# Mutations in a minibinder designed against a Paenibacillus MarR family regulator

The target was a DNA-binding transcriptional regulator of the MarR family from Paenibacillus.

Target sequence: MSDLNIDKELTWLISDHMTEYVIAFAKIIDNEVSASQYFILQTIEESGPKTSSELAALLGVSLPAITNLTNKLETKGYVERQVMHEDRRNIRVMITAQGKAIVERMQEKHCKLSESLLTTFSQEEKERLVLAYRKMIQVLKQEAGMQTVDREKAE

Starting binder sequence: DFFFYFFFFKYLLIESAANAKAGNDEDARISRLAREVLDAFDKVVENGGNSEEEIEELRPKGRKFFALLIAKLLGDDVDDEEIDEYFRRR

The predicted pose of the binder on its target:
């Protein structure tokens, strides 16, 4: 009926691109880990050890689901549990060298896909994607609660 | 580059889980879509990464999720029907 706004069309093209990238990544994983398992590994690699409660909150899933996911990762040798010296109920999930290798291998596969894809995109397309991503991060920090408390600092 | 997409996806899951109880209907819908995308992603992985049926289940969910998320972050007002109509014509 009405014509699409060019800004909305760009949004939908970026959405389609991100969706196809997620699909390509699913093919790259090739049944080594689930999406949730991979996100657990990446989260711990980037931010350090996490409790099951923290992981459950991070993934938006139940504590039993996190226990199942981390048990599978532990069986594969990708994580291990550490009981804190002061509090035996404060069990943290830590990434192992084997888990770090999984993350590194997935990152390497991403780089190879990226190289293939980058030859097909114009510099302008890459610049627009970077710009949109930068804006999304900025807004997300202010509104969706990356919570550096920038808007709450009133000094 | 590509790690930015996954960091964004992971970070969004953290915030969507926190915001789902705030009573914000739009954030709750985005949070549900994020979980639907993750579930569909896992089905593609579990079925060998080459299941066209599972990929076609993932594709529209991803398109809708990312479009709604981007529109919200940029202050645009779009709904599911606008997104569906765009991809139907393509």
């Amino acid at each position: 009926m009405s014509d699409l706004n060019i800004d909305k069309e760009l949004t939908w093209l970026i959405s389609d691109h991100m969706t196809e990238y997620v699909i390509a990544f699913a093919k790259i994983i090739d049944n080594e880990v689930s999406a949730s398992q991979y996100f657990i590994l990446q989260t711990i690699e980037e931010s350090g050890p996490k409790t099951s409660s923290e992981l459950a909150a991070l993934l938006g899933v139940s504590l039993p689901a996190i226990t199942n996911l981390t048990n599978k990762l532990e069986t594969k040798g990708y994580v291990e549990r550490q009981v804190m010296h002061e509090d035996r109920r404060n069990i943290r999930v830590m990434i192992t060298a084997q888990g770090k290798a999984i993350v590194e291998r997935m990152q390497e596969k991403h780089c190879k896909l990226s190289e293939s894809l980058l030859t097909t995109f114009s510099q302008e397309e890459k610049e627009r994607l970077v710009l949109a991503y930068r804006k999304m991060i900025q807004v997300l920090k202010q509104e969706a609660g990356m919570q550096t408390v920038d808007r709450e600092k009133a000094e | 580059d590509f790690f930015f997409y996954f960091f964004f996806f992971k970070y969004l899951l953290i915030e969507s889980a926190a915001n789902a109880k705030a009573g914000n209907d739009e954030d709750a819908r985005i949070s549900r879509l994020a979980r639907e995308v993750l579930d569909a992603f896992d089905k593609v992985v579990e079925n060998g990464g080459n299941s066209e049926e599972e990929i076609e289940e993932l594709r529209p969910k991803g398109r809708k999720f990312f479009a709604l998320l981007i529109a919200k972050l940029l202050g645009d007002d779009v709904d599911d029907e606008e997104i569906d109509e765009y991809f139907r014509r393509r």

All structures and effects on binding described here were computed predictions, not measurements.

## Round 1: Phe8→Leu, Leu38→His

With Phe8→Leu and Leu38→His, the binder was expected to be about as strong as the starting design, which was retained. Leu8 in helix 1 only grazed target Met18, where phenylalanine had no steady contact. His38 in helix 2 traded a faint contact with target Ala35 for a hydrogen bond to Ser36, without evident benefit.

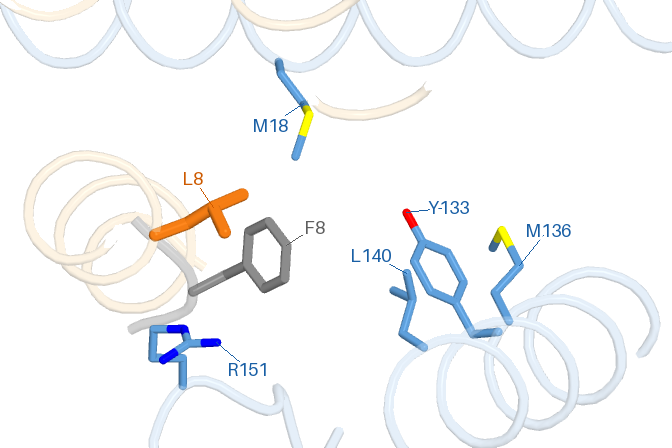
Phe8→Leu with target residues including Met18, Tyr133 and Leu140; in the close-ups, old side chains are gray, new ones orange and target residues blue. Throughout, dashed lines are the polar contacts of just the one model drawn; the text goes by what most predictions agree on, which may be fewer bonds.

## Round 2: Leu13→Tyr, Asn19→Tyr

Leu13→Tyr and Asn19→Tyr, both in helix 1, left predicted binding essentially unchanged and were dropped. Leu13 had brushed target Phe39, whereas Tyr13 packed against it and hydrogen-bonded to Ser36. Neither residue at binder position 19 engaged the target steadily.

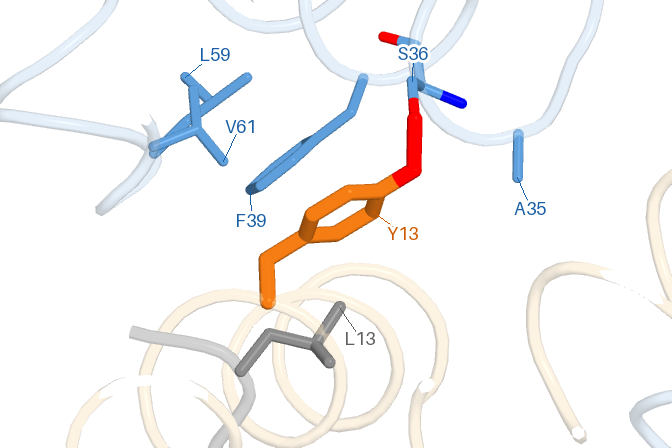
Leu13→Tyr with target Ser36 and Phe39, the old binder overlaid on the new pose.

## Round 3: Phe4→Ile, Arg59→Asn, Ile83→Leu

Phe4→Ile, Arg59→Asn and Ile83→Leu gave what was expected to be a far weaker binder, and were discarded. The variant could not be placed reliably on the target. Previously, Phe4 had no steady contact, Ile83 lay against target Trp12, and Arg59 in helix 3 paired with target Glu20 and packed on Ile23. Short, neutral asparagine cannot form that salt bridge, a plausible but unisolated cause.

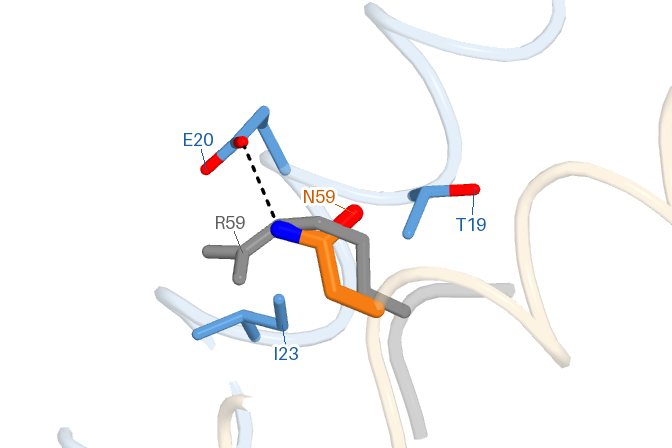
Arg59→Asn with target Thr19, Glu20 and Ile23.

## Round 4: Lys10→Phe, Ala67→Ser

Lys10→Phe with Ala67→Ser was expected to make a stronger binder, and the pair was carried forward. The pose shifted: Lys10 had rested on target Phe39, but Phe10 met Met18 and Tyr21, a hydrophobic surface suited to a ring. In helix 3, Ser67 preserved alanine's contacts with target Trp12 and Ser15 while adding a side-chain hydrogen bond to Ser15. Either mutation may have contributed.

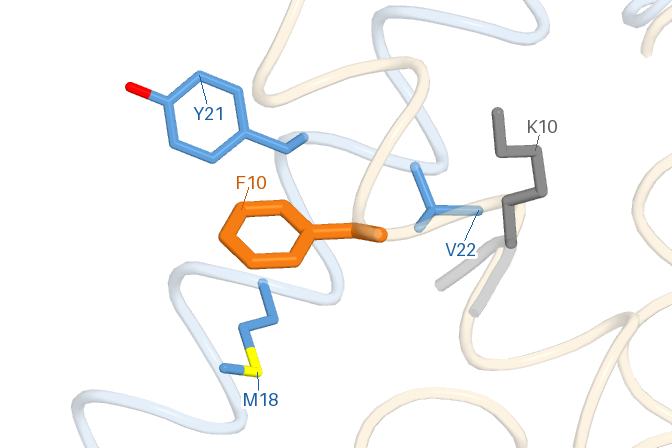
Lys10→Phe with target Met18, Tyr21 and Val22, the old binder overlaid on the new pose.

## Round 5: Phe8→Trp, Arg63→Gln

After Phe8→Trp and Arg63→Gln, the expected strength matched that of the best design so far, so neither was kept. Phe8 had come to lie on target Phe25, Phe39 and Leu59; Trp8 contacted Ser36 and Phe39. Gln63 replaced arginine's salt bridge to target Asp16 with a hydrogen bond and stayed against Thr19, suggesting that this charge was dispensable.

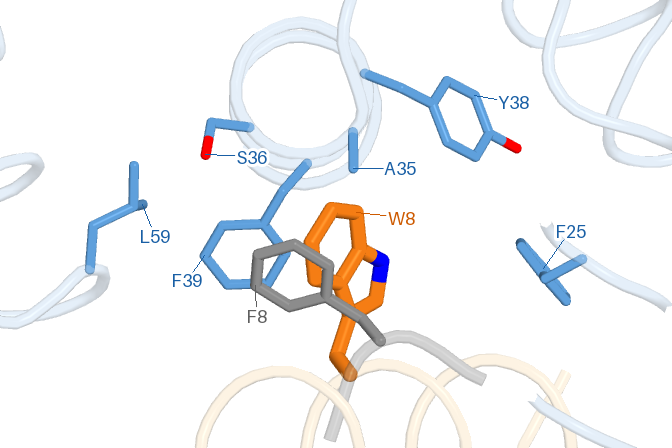
Phe8→Trp with target residues including Phe25, Ser36, Phe39 and Leu59.

## Round 6: Phe8→Pro, Phe41→Ile, Asp76→Leu

A stronger binder was expected from Phe8→Pro, Phe41→Ile and Asp76→Leu, and all were adopted. Pro8 retained only target Phe39, and Ile41 in helix 2 kept Val22 while releasing Phe25, Ala26 and Ile29. Leu76, in the loop after helix 3, packed on target Asp7 and Lys8, where aspartate had held no steady contact. Binder Phe4 also settled on target Phe25, so the smaller side chains may have allowed the N-terminus to repack.

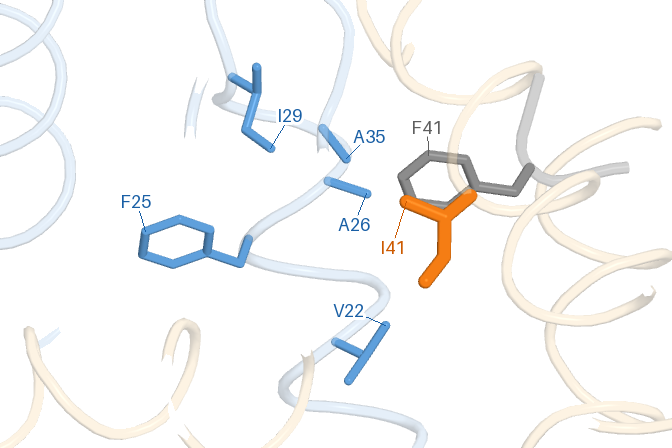
Phe41→Ile with target Val22, Phe25, Ala26, Ile29 and Ala35.

## Round 7: Phe9→Leu, Leu12→Tyr, Leu13→Ile

Phe9→Leu, Leu12→Tyr and Leu13→Ile produced a binder of similar expected strength and were not retained. Tyr12 extended leucine's contact with target Leu59 to Phe39 and Leu58. Binder position 9 still lacked a steady partner, and position 13 still only skimmed target Met18.

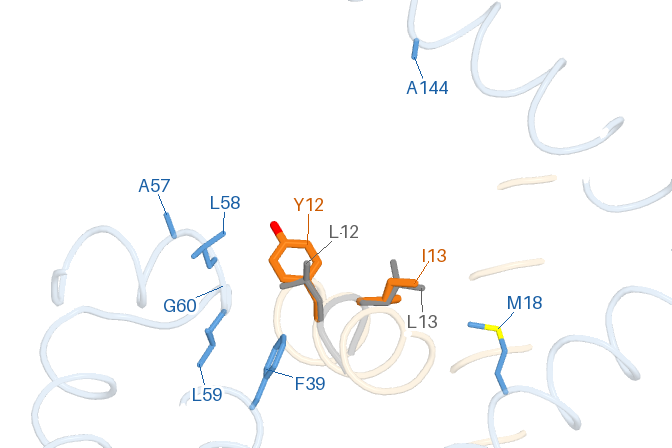
Leu12→Tyr and Leu13→Ile with target residues including Met18, Phe39, Leu58 and Leu59.

## Round 8: Asp1→Gln, Phe6→Lys, Pro8→His, Ile70→His

The variant bearing Asp1→Gln, Phe6→Lys, Pro8→His and Ile70→His was expected to be a weaker binder and was set aside. Gln1 lost aspartate's hydrogen bonds to target His110 and Ser114, and Lys6 left target Tyr21 for a salt bridge with Glu46. His8 added a hydrogen bond to target Gln42, while His70 gave up target Ile14 for Met18 and a bond to Ser15. The new polar contacts apparently did not offset the losses.

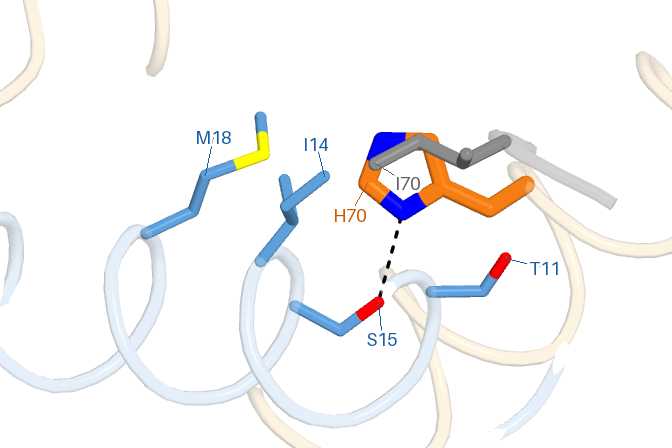
Ile70→His with target Thr11, Ile14, Ser15 and Met18.

## Round 9: Phe6→Leu, Pro8→Phe, Glu36→Gln, Asp42→Glu

Phe6→Leu, Pro8→Phe, Glu36→Gln and Asp42→Glu were expected to yield a weaker binder, leaving the best design so far in place. Leu6 and Phe8 kept their predecessors' partners, target Tyr21 and Phe39, and binder position 36 remained unengaged. Glu42 reached the backbone of target Ala35, which aspartate had only grazed. These contacts did not explain the decline, although binder Phe3 lost a backbone hydrogen bond to target His110.

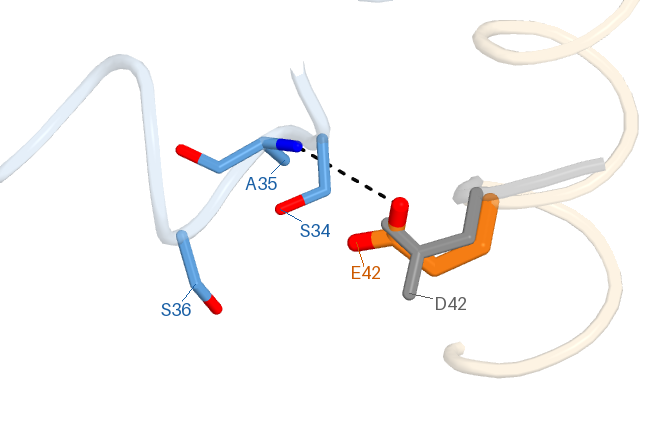
Asp42→Glu with target Ser34, Ala35 and Ser36.

## Round 10: Tyr5→Asn, Phe6→Leu, Glu15→Met, Asp42→Glu

Together, Tyr5→Asn, Phe6→Leu, Glu15→Met and Asp42→Glu gave an expected stronger binder, which became the best design so far. Tyr5 had touched target Glu46; Asn5 instead lay against Phe25 and His110 and hydrogen-bonded to Tyr38. Leu6 added a backbone hydrogen bond to target Tyr21, and Met15 packed on target Leu59 where glutamate had touched Val61. Glu42, longer than aspartate, hydrogen-bonded to target Ala35 and Ser36. Leu6 and Glu42 had also appeared in round 9, so any benefit from them seemed to depend on the accompanying residues.

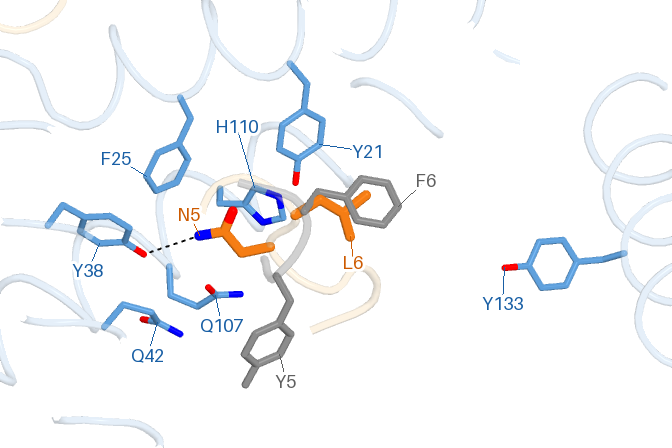
Tyr5→Asn and Phe6→Leu with target residues including Tyr21, Phe25, Tyr38 and His110.

## Round 11: Asn5→Ser, Phe7→Ala, Glu46→Trp

With Asn5→Ser, Phe7→Ala and Glu46→Trp, a much weaker binder was expected, and none was kept. Ser5 held none of asparagine's contacts. Phe7 had spanned target Val22, Phe25, Ile29 and Tyr38, but alanine reached only Phe25, probably leaving this hydrophobic patch underfilled. Trp46, like glutamate, scarcely met target Asn31.

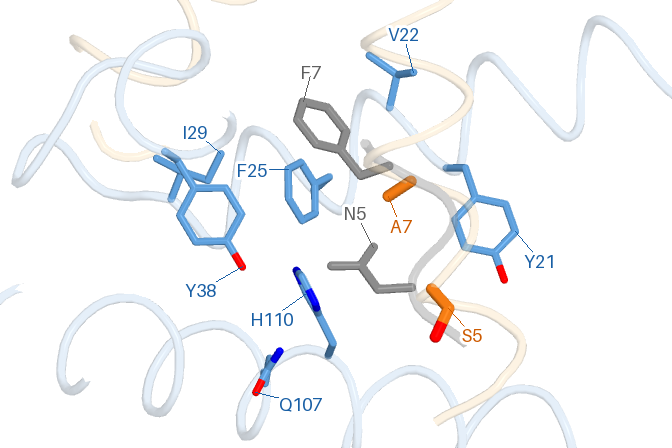
Phe7→Ala and Asn5→Ser with target residues including Val22, Phe25, Ile29 and Tyr38.

## Round 12: Phe2→His, Pro8→Val, Phe66→Val

Phe2→His, Pro8→Val and Phe66→Val were rejected, as the product was expected to be a far weaker binder. His2 lost a marginal contact with target Glu115, and Val8 kept target Phe39 but not Gln42. In helix 3, Val66 retained target Ser15 and Met18 but lost Thr19 and Val22, presumably lacking the reach of the phenyl ring.

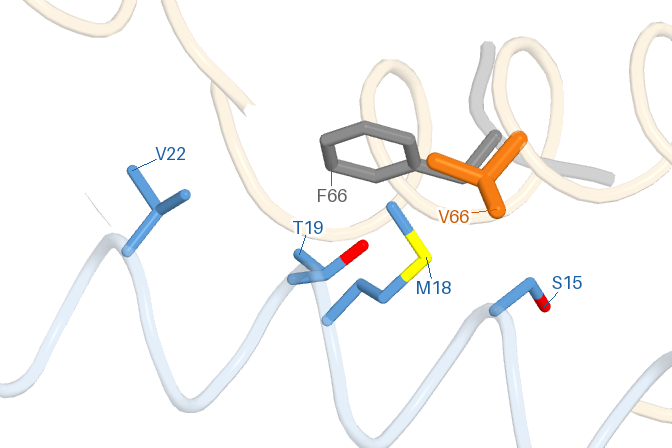
Phe66→Val with target Ser15, Met18, Thr19 and Val22.

## Round 13: Leu6→Lys, Ile70→Val, Glu82→Ala

Combining Leu6→Lys, Ile70→Val and Glu82→Ala made an expected weaker binder, which was not pursued. Lys6 preserved leucine's contacts with target Tyr21. Val70 moved from target Thr11 and Ile14 to Met18, and Ala82 in helix 4 abolished the salt bridge to target Lys8. Either loss could have mattered.

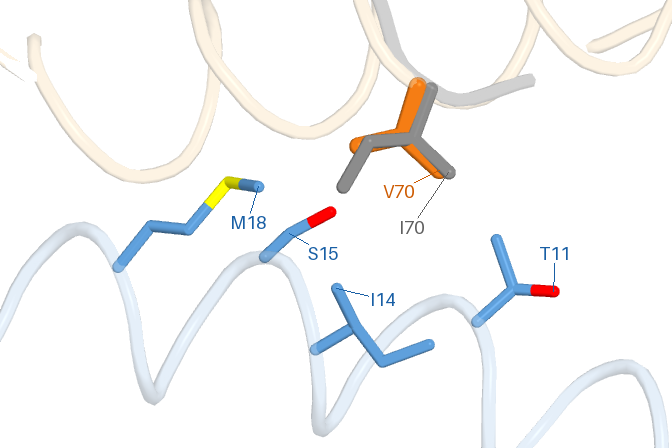
Ile70→Val with target Thr11, Ile14, Ser15 and Met18.

## Round 14: Phe66→Ala, Ile83→Met, Tyr86→Gln, Phe87→Trp

Phe66→Ala, Ile83→Met, Tyr86→Gln and Phe87→Trp were likewise expected to make a weaker binder and were dropped. Ala66, like valine earlier, missed target Thr19 and Val22. In helix 4, Met83 lost target Trp12, while Gln86 hydrogen-bonded to it but gave up target Leu4 and Glu9. Trp87 added target Ser15 to phenylalanine's contacts, apparently too little to compensate.

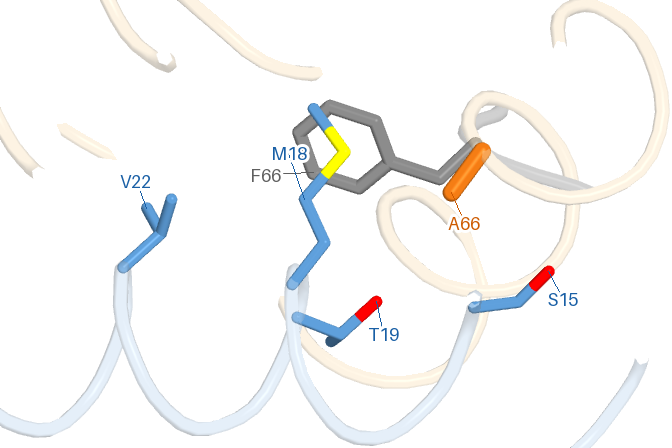
Phe66→Ala with target Ser15, Met18, Thr19 and Val22.

## Round 15: Asn5→His, Tyr11→Asn, Ser67→Gly

A far weaker binder was expected after Asn5→His, Tyr11→Asn and Ser67→Gly, so the best design so far stood. His5, like serine before it, reproduced none of asparagine's contacts. Tyr11 in helix 1 had covered target Ala35, Ser36 and Phe39 and hydrogen-bonded to Ser36; Asn11 merely brushed Phe39. Gly67 lost the hydrogen bonds to target Ser15, and glycine may also have loosened helix 3.

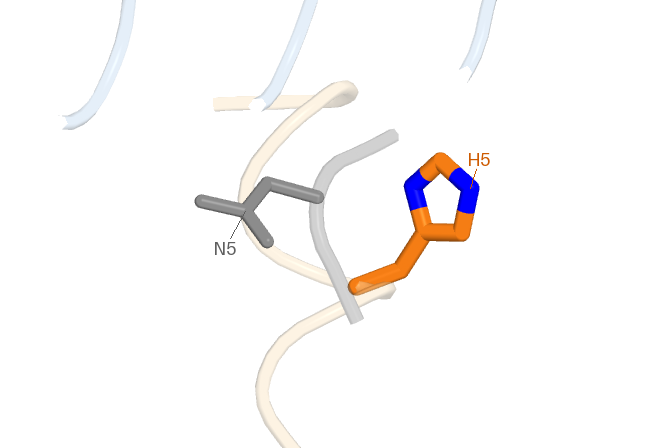
Asn5→His, the old binder overlaid on the new pose, with no target residue near enough to be drawn.

## Round 16: Phe2→Lys, Pro8→Asn, Leu12→Phe, Leu13→Ile

The set Phe2→Lys, Pro8→Asn, Leu12→Phe and Leu13→Ile gave an expected weaker binder and was discarded. Lys2 lost the faint contact with target Glu115, while the other mutated positions kept their partners, leaving no clear local explanation. Nearby, binder Leu6 and Tyr11 lost hydrogen bonds to target Tyr21 and Ser36. Proline's rigidity may have helped position the start of helix 1.

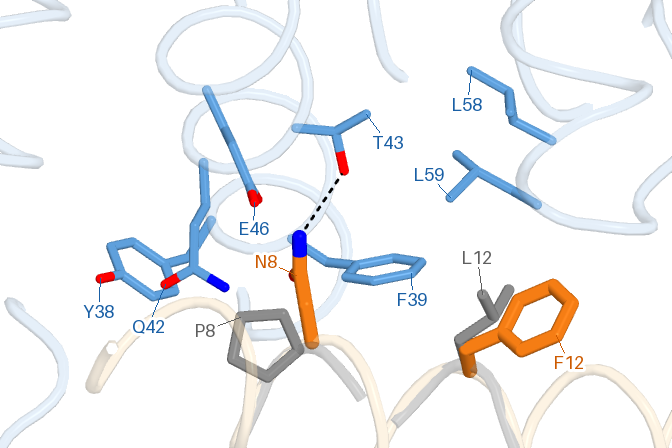
Pro8→Asn and Leu12→Phe with target residues including Phe39 and Gln42.

## Round 17: Phe3→Ser, Tyr11→Gln, Asn19→Lys

Phe3→Ser, Tyr11→Gln and Asn19→Lys were expected to produce a much weaker binder and were not kept. Ser3 lost phenylalanine's packing on target Ser114 and Leu118, and Lys19 lost asparagine's hydrogen bond to the target Gly60 backbone. Gln11 held only target Phe39, again suggesting that an amide could not replace tyrosine's ring and hydroxyl.

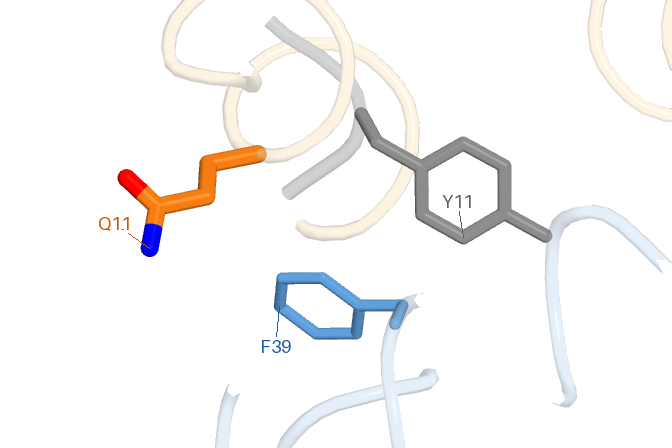
Tyr11→Gln with target Phe39, the old binder overlaid on the new pose.

## Round 18: Phe9→Leu, Leu12→Tyr, Leu69→Tyr

With Phe9→Leu, Leu12→Tyr and Leu69→Tyr, the design was expected to be a stronger binder, and all were carried forward. Unlike phenylalanine, Leu9 packed on Ile137, Leu140 and Lys141 in a helix near the target's C-terminus. Tyr12 kept target Phe39 and added Leu58, Ala144 and Met146. Tyr69 lightly touched the same target helix, where leucine had no steady contact. Leu9 and Tyr12 had brought no gain in round 7, so this largely hydrophobic packing may have required Tyr69 or the round 10 mutations.

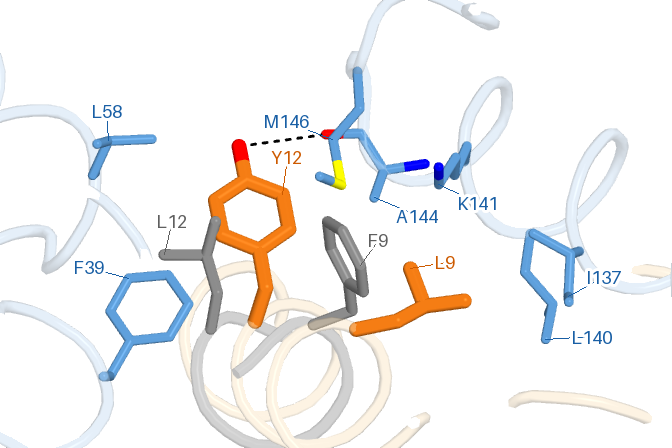
Leu12→Tyr and Phe9→Leu with target Phe39, Leu58, Ile137, Leu140, Lys141, Ala144 and Met146.

## The final design and the target's preferences

The round 18 design was the best overall. It had a confidently predicted interface and was expected to be a far stronger binder than the starting design.

Final binder sequence: DFFFNLFPLFYYLIMSAANAKAGNDEDARISRLAREVLDAIEKVVENGGNSEEEIEELRPKGRKFFSLYIAKLLGLDVDDEEIDEYFRRR

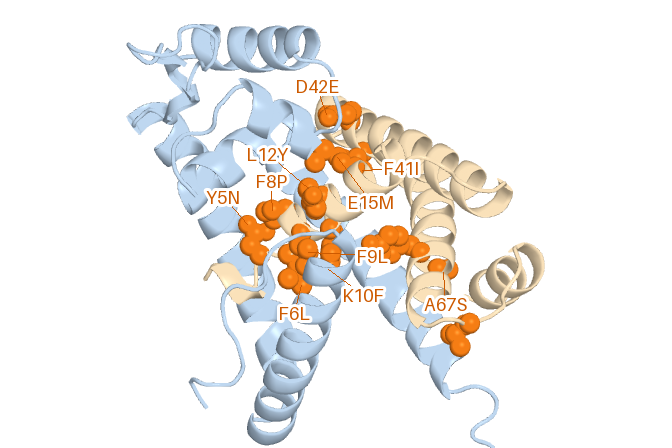
The final complex, with the target pale blue, the binder pale orange and side chains differing from the start as orange spheres.

The predictions favored a largely hydrophobic helix 1 on the binder: aromatic Phe7 and Phe10 against the target surface from Met18 to Ile29, Pro8, Tyr11 and Tyr12 around target Phe39, and Leu6 and Leu9 against target Ile137. Helices 3 and 4 supplied the bulky Phe66 over target Met18 and Val22, and Ile83, Tyr86 and Phe87 around target Trp12.

Favored polar pairings joined binder Asn5 to target Tyr38, binder Glu42 to target Ser36, and binder Ser67 to target Ser15. Binder Arg59 and Glu82 complemented the charges of target Glu20 and Lys8, whereas a neutral amide was tolerated at binder position 63.

Because mutations came in groups, individual roles remained inferences. With that caveat, the predictions argued against shrinking binder Phe7, Tyr11 or Phe66, replacing Asn5 or Pro8, removing the charge at position 59 or 82, and trading hydrophobic packing for extra polar contacts.